# Substitutions at the interface of a minibinder with autophagy-related protein 101

The surface covered by the binder on autophagy-related protein 101 from Adineta steineri comprised exposed β-strands, one face of a long helix and part of a neighbouring helix. The 68-residue minibinder met it with its first helix, three strands and adjoining loops. All structures and binding outcomes described here were computed rather than measured.

Target sequence: MNARSQTFEFAIEGRQIAEVISCMFHTILFHRCVGKYNTKGSDNYSVGTLGYTDIDCDYTDFTYIVTTSQELQQTISDKINQFQDKLRLSGLNSSGQITLEFYQKKKSGWMFKPEEIPWEIWTIKIEQMQLSSENERQFMREKLSDVLAERVFQITEIINKPDYVPKPPHLSELDLVFDTSYTDIQPYLFKINFSDTPTIANHVRTILKEAFNTSL

Starting binder sequence: MKEFTVAEILELVDKALERKGYNPDVLIAYRAKRPYYVSFSPDDEFIFISAKDVETLLKEVFRRLEER

The predicted pose of the binder on its target:
Amino acid sequence: MNARSQTFEFAIEGRQIAEVISCMFHTILFHRCVGKYNTKGSDNYSVGTLGYTDIDCDYTDFTYIVTTSQELQQTISDKINQFQDKLRLSGLNSSGQITLEFYQKKKSGWMFKPEEIPWEIWTIKIEQMQLSSENERQFMREKLSDVLAERVFQITEIINKPDYVPKPPHLSELDLVFDTSYTDIQPYLFKINFSDTPTIANHVRTILKEAFNTSL
Amino acid sequence: MKEFTVAEILELVDKALERKGYNPDVLIAYRAKRPYYVSFSPDDEFIFISAKDVETLLKEVFRRLEER
């Protein structure tokens, strides 16, 4: 089974990394969460209503929606901040990537842990930039807003045509598809992983330089 | 001079879809600088709208729904 995979690239300042990834991941997760299930018996359940609220970005003029789950927001924030901190400690022009991977569990036999099978992977590649003036920072602040608008559009366009979203399971199998550990929502099972200094990031930096130089 | 939040825009579009007989199926709403954005998918047809203010956005939402 091959997972669907999407990759987005950003060249941004270190202080913008966390809010850009937060915008991207929460936009994706808005469509990958359900309300907490209520049981009515051994075989039946119902799904609660999801709430949502605005988040204003600090370093670009952009407002996006998040699901009103404090547990989810904290989980996402913890991973994103670890990634941002790692990239910023690696110094100027550092690069890396962070992934949001949705998976499901499949029973793999009597003595083994369930196999984790990815069905959708979102990769965000970051090249950390150093801008030399406040004028450059103001320009990039405005440009980043336009870039985020385009990226959020792309996410919704992709999500609107799902090929591989797992079907709702029987109540006894909820934990094969959803993370049932949250008290307020049930996201699809997901993992967030990250790394810094991949070879691909260096190629992205070169491509962006060439794109800026050839935009005439 | 009262501005709607992006969440309130999403709610209004959801209600407009429901009144036309669709499941509320708003995909997302967001704001970038002045423009407001909303996308929704009645009958699996992707619709994307942007406008400089909420009034213009909602007029366009209703116009697109009337065409159906």

Each binder mutant was compared with its parent, the best design at that point, and substitutions were discarded unless stated otherwise.

## The binder's sheet

A29K replaced a first-strand alanine that only grazed target Ile65. As modelled, it was a large loss for binding. The mutant could not be placed reliably on the target, possibly because a long, charged side chain did not fit there.

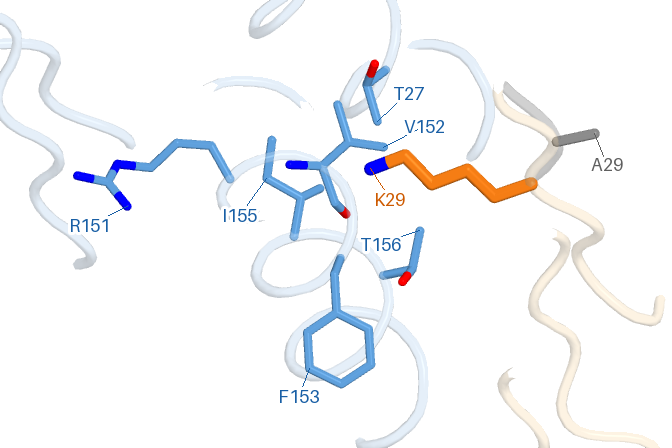
A29K overlaid on the parent's pose, with the old side chain gray, the new one orange and target residues, including Val152, Phe153 and Thr156, blue. Each close-up shows one of several predicted models, with close polar atoms joined by dashes; the text goes by what most predictions agree on, which may be fewer bonds.

S39V changed a second-strand serine in marginal contact with target Thr156. Overall, it was a predicted improvement, and the mutant became the parent. Val39 rested against target Phe153 and Thr156, suggesting that a branched hydrocarbon suited this helix face better than a hydroxyl.

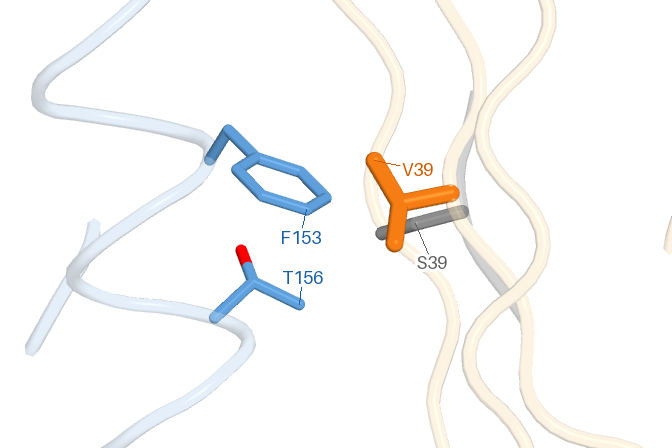
S39V with target Phe153 and Thr156.

A29L put leucine in place of the alanine that brushed target Ile65. Its predicted effect, relative to the parent, was to reduce binding sharply. No dependable complex emerged. Because leucine is uncharged, bulk was the likelier problem shared with lysine.

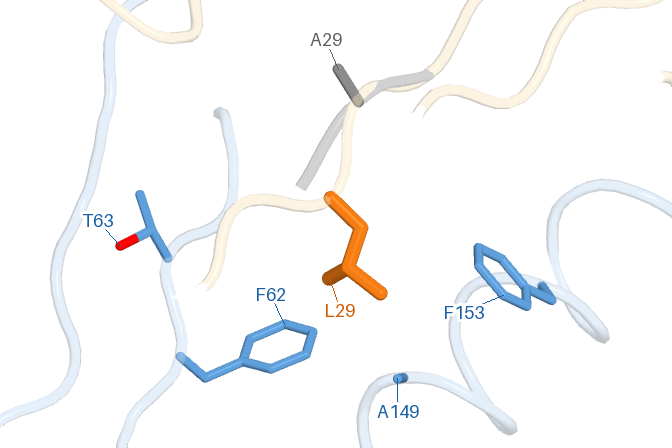
A29L with target Phe62, Thr63, Ala149 and Phe153.

## The first helix and nearby strands

V6T altered a helix residue that lay against target Asp54, Thr63 and Ile65 and made a backbone hydrogen bond to Asp54. It amounted to a large downgrade in predicted binding. Thr6 added a hydrogen bond to Asp54 but kept its packing only with Ile65, and binder Arg31 lost side-chain contact with Thr63. The polar bond apparently could not replace nonpolar packing.

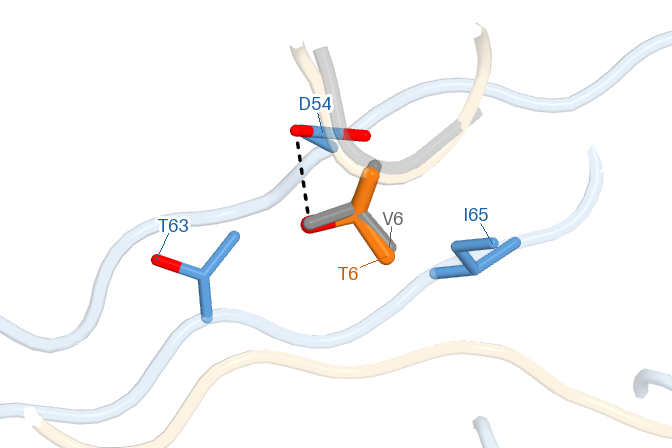
V6T with target Asp54, Thr63 and Ile65.

A7I and V26Y were introduced together. Binder Ala7 had touched target Tyr52 and bonded through its backbone to Asp54, while binder Val26 met target Asn160. For this binder, the pair was predicted to hinder binding severely. No reliable pose was obtained, and although both substitutions added bulk, this mutant could not separate their effects.

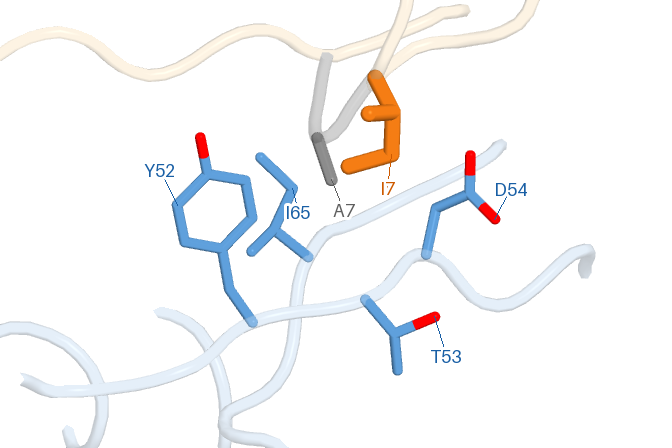
A7I with target Tyr52, Thr53, Asp54 and Ile65.

Y30M removed a first-strand tyrosine that contacted target Phe62, Ala149 and Val152 and hydrogen-bonded to the Ala149 backbone. By the computed ranking, it was a loss for binding. Methionine reached the same residues without the hydrogen bond, so either that bond or the rigid ring may have mattered.

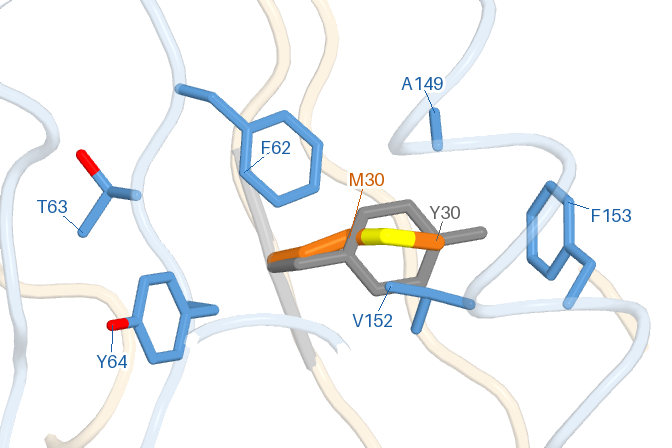
Y30M with target residues including Phe62, Ala149 and Val152.

A7N placed an amide where alanine had met target Tyr52 and Asp54. In sum, it was a major predicted setback. Asn7 preserved those contacts and added a hydrogen bond to the Tyr52 backbone, so the contacts did not explain the result.

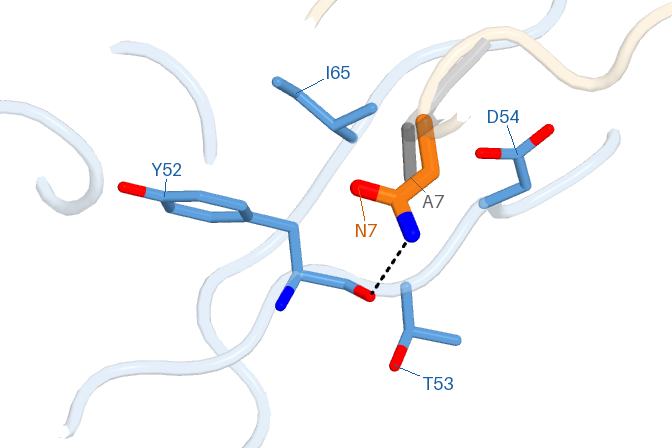
A7N with target Tyr52, Thr53, Asp54 and Ile65.

V26Y and F48D changed the valine beside target Asn160 and a third-strand phenylalanine lying on target Phe153. Their joint effect was to reduce predicted binding greatly. Tyr26 contacted target His31, Ile159 and Asn160 and bonded to the Ile159 backbone, while binder Phe46 lost Asn160. Asp48 remained against Phe153, where a carboxylate would plausibly be costly, but neither substitution was isolated.

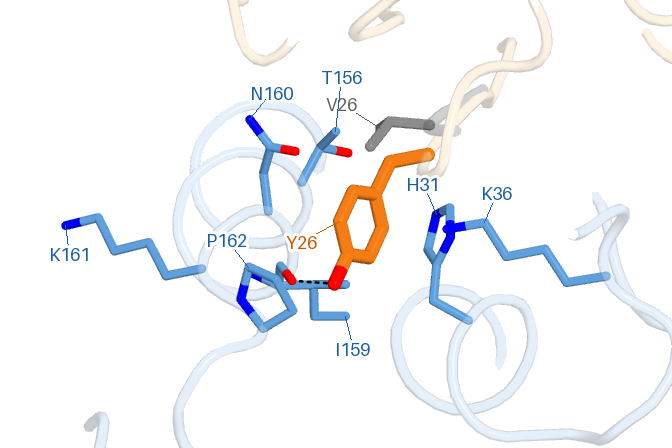
V26Y with target residues including His31, Ile159 and Asn160.

## The first strand and its surroundings

I28R replaced an isoleucine nestled among target Phe30, Ile65, Val152 and Thr156. It represented a steep downgrade in modelled binding. The binder had no well-defined placement, probably because this largely nonpolar site could not accommodate a bulky charge.

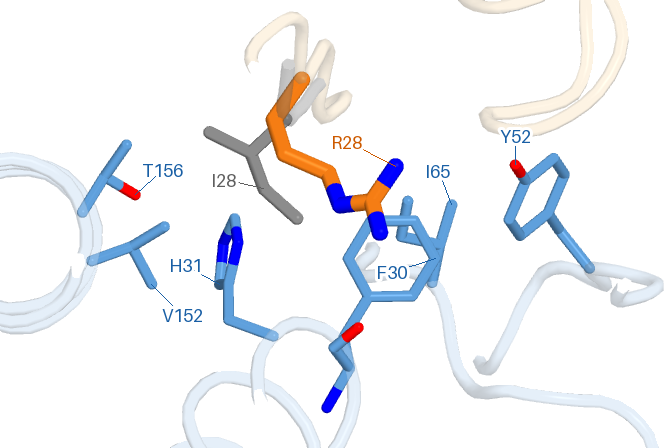
I28R overlaid on the parent's pose, near target Phe30, Ile65, Val152 and Thr156.

I28A shortened the same side chain, in the same cluster, to a methyl group. In this binder, it was expected to hinder binding strongly. Again no trustworthy pose resulted, suggesting that the site needed filling as well as nonpolar character.

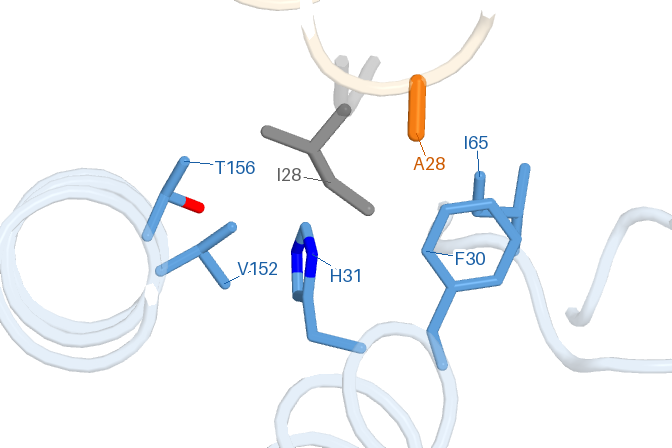
I28A overlaid on the parent's pose, near target Phe30, His31, Ile65, Val152 and Thr156.

R31S and K33Q altered residues whose backbones paired with target Thr63 and Asp61, respectively. Binder Arg31 had also formed a salt bridge with target Asp61, and binder Lys33 another with target Asp146. As computed, the pair was a heavy loss for binding. The complex could not be modelled with confidence. Removing positive charge beside an acidic patch was a plausible cause, although each substitution's share was unknown.

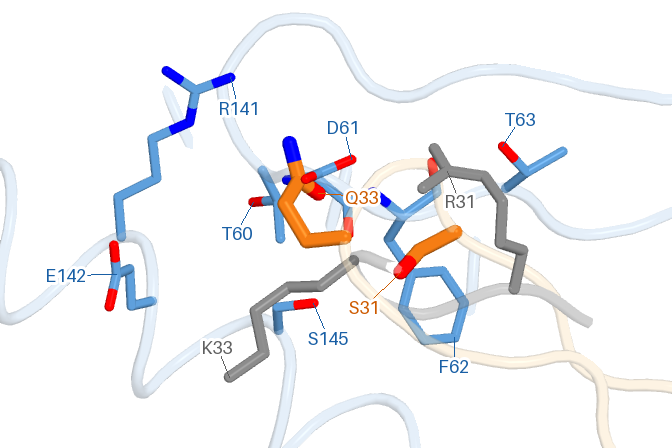
R31S and K33Q overlaid on the parent's pose, near target Asp61, Thr63, Glu142 and Ser145.

A7I was next made alone, at the helix alanine adjoining target Tyr52 and Asp54. On balance, it was a predicted setback. Ile7 touched target Tyr52, Thr53, Asp54 and Ile65 but lost the backbone bond to Asp54, and binder Arg31 lost a hydrogen bond to target Thr63. Together with A7N, this suggested a preference for a small residue. The decline was milder than with A7I plus V26Y, implying that Tyr26 had added to that loss.

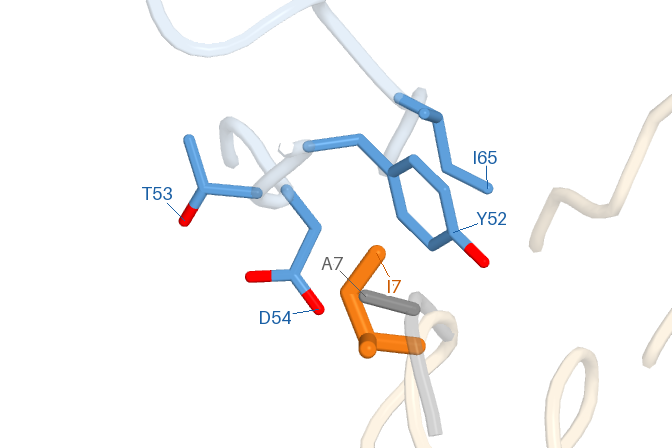
A7I with target Tyr52, Thr53, Asp54 and Ile65.

L27R exchanged a leucine that only skimmed target Phe30 and His31. Relative to the parent, its predicted effect was to improve binding, and it was carried forward with S39V. Arg27 lay against Phe30 and made a backbone hydrogen bond to His31. Binder Glu11 and Asp14 gained hydrogen bonds to target Tyr52, and binder Lys33 reached target Glu142, although binder Val39 lost target Phe153. The benefit may therefore have come partly from a resettling of the whole interface.

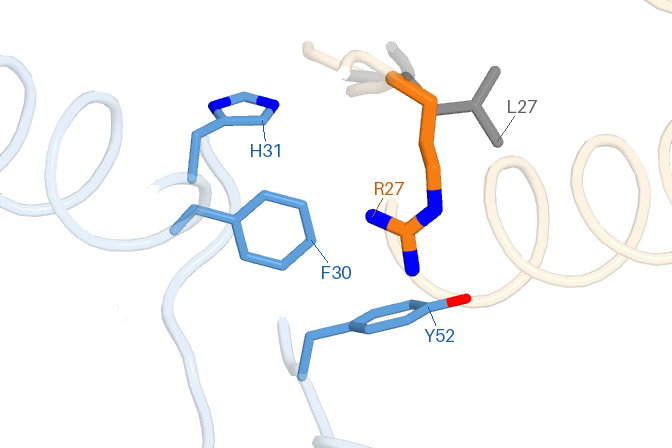
L27R with target Phe30, His31 and Tyr52.

I28N put a polar residue in place of the isoleucine, which now contacted target Thr27, Phe30 and His31. It was a pronounced downgrade in predicted binding. Asn28 hydrogen-bonded to target Thr156, but binder Leu10 lost target Phe30, and the new bonds to target Tyr52 disappeared. Ile28 seemingly helped to seat the binder's helix as well.

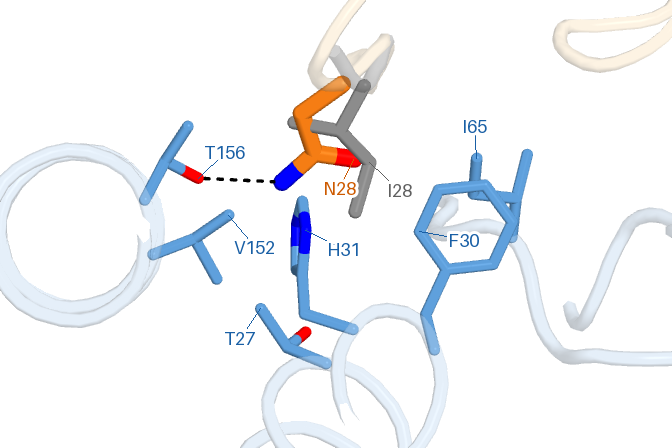
I28N with target residues including Thr27, Phe30, His31 and Thr156.

Y30Q replaced the tyrosine lying among target Phe62, Ala149 and Val152. For this binder, it greatly hindered modelled binding. Gln30 retained those contacts and even the bond to the Ala149 backbone, yet binder Lys33 lost target Glu142 and Ser145, and binder Tyr37 lost target Ala149. Taken with Y30M, this pointed to the aromatic ring more than the hydrogen bond.

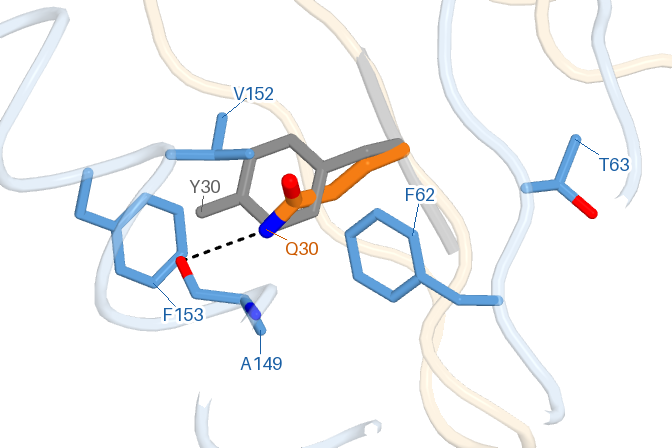
Y30Q with target residues including Phe62, Ala149 and Val152.

## The flanks and centre of the interface

V6L and F46I changed the helix valine touching target Thr63 and Ile65 and a loop phenylalanine covering target Phe153, Thr156, Glu157 and Asn160. As modelled, the pair was a gain for binding, and both entered the parent. Leu6 spread across target Asp54, Thr63, Tyr64 and Ile65, while Ile46 kept all the former contacts except Thr156. Binder Val39 regained target Phe153 and binder Asp44 made a backbone bond to target Asn160, though binder Arg31 lost its salt bridge and side-chain hydrogen bond. Fuller nonpolar packing may have helped, but neither substitution could be credited alone.

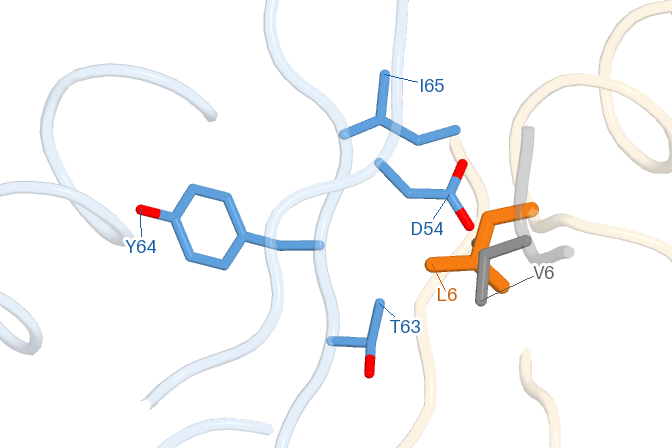
V6L with target Asp54, Thr63, Tyr64 and Ile65.

I28N was repeated in this parent, where the isoleucine touched target Phe30 and His31. In short, it was again a large predicted setback. Asn28 bonded to target Thr156 and binder Arg27 gained contacts, but binder Leu10 lost target Phe30 and binder Val26 lost target Thr156 and Ile159. The added bonds apparently did not offset the lost packing.

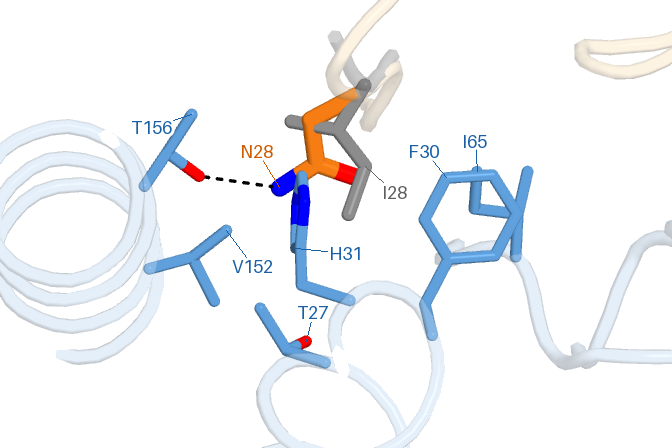
I28N with target residues including Phe30, His31 and Thr156.

D14W and A29I replaced a helix aspartate hydrogen-bonded to target Tyr52 and the alanine in slight contact with target Tyr64 and Ile65. Their effect was to reduce predicted binding far below the parent's. Trp14 found no stable contact, Ile29 pressed on Ile65, and binder Val26 lost target Thr156, Ile159 and Asn160. Crowding at position 29 would agree with A29K and A29L, but the missing bond to Tyr52 may also have contributed.

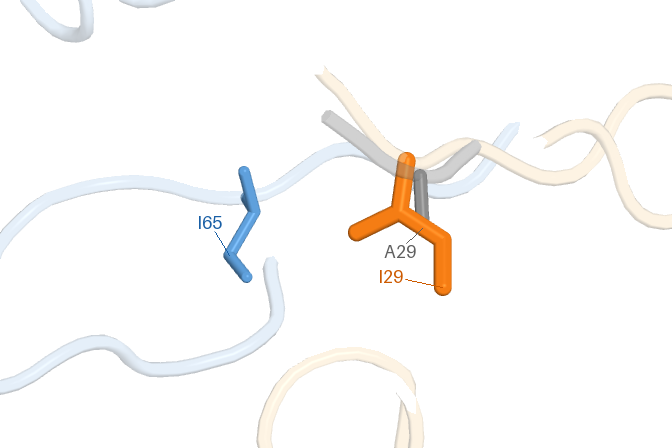
A29I with target Ile65.

## The complete interface

The best design combined V6L, L27R, S39V and F46I. It ranked far above the starting binder in predicted binding, and its interface was modelled with confidence.

Final binder sequence: MKEFTLAEILELVDKALERKGYNPDVRIAYRAKRPYYVVFSPDDEIIFISAKDVETLLKEVFRRLEER

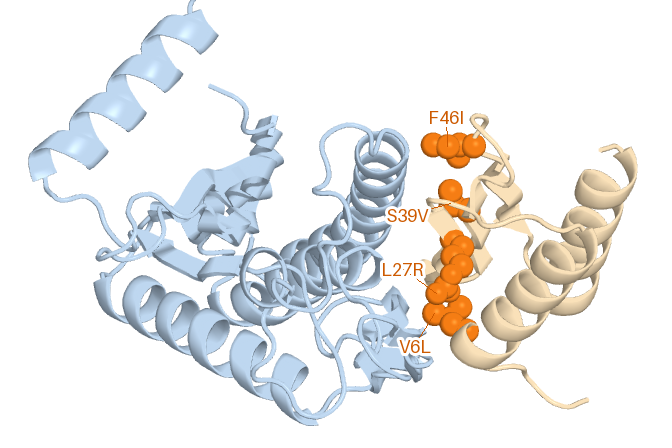
The final complex, with the target pale blue, the binder pale orange and side chains that differ from the start shown as orange spheres.

The predictions favored a binder that covered the target's nonpolar patches with well-fitted side chains: isoleucine at position 28 against target Phe30, tyrosine at 30 between target Phe62 and the long helix, and valine at 39 on target Phe153 and Thr156. Leucine at 6 and isoleucine at 46 were favored as a pair. Around this core they favored arginine at 27, and the best design retained backbone pairing with target Asp61 and Thr63, a salt bridge from binder Lys33 to target Asp146, and a hydrogen bond from binder Asp14 to target Tyr52.

The predictions disfavored enlarging binder Ala7 or Ala29, shortening or charging Ile28, and removing the ring of Tyr30. Tyrosine at 26, aspartate at 48, tryptophan at 14 and neutral residues at 31 and 33 were disfavored too, but were examined only in pairs. Polar replacements at binder positions 6, 7 and 28 all lowered predicted binding even when they added a hydrogen bond, suggesting that shape and nonpolar fit mattered more on this surface.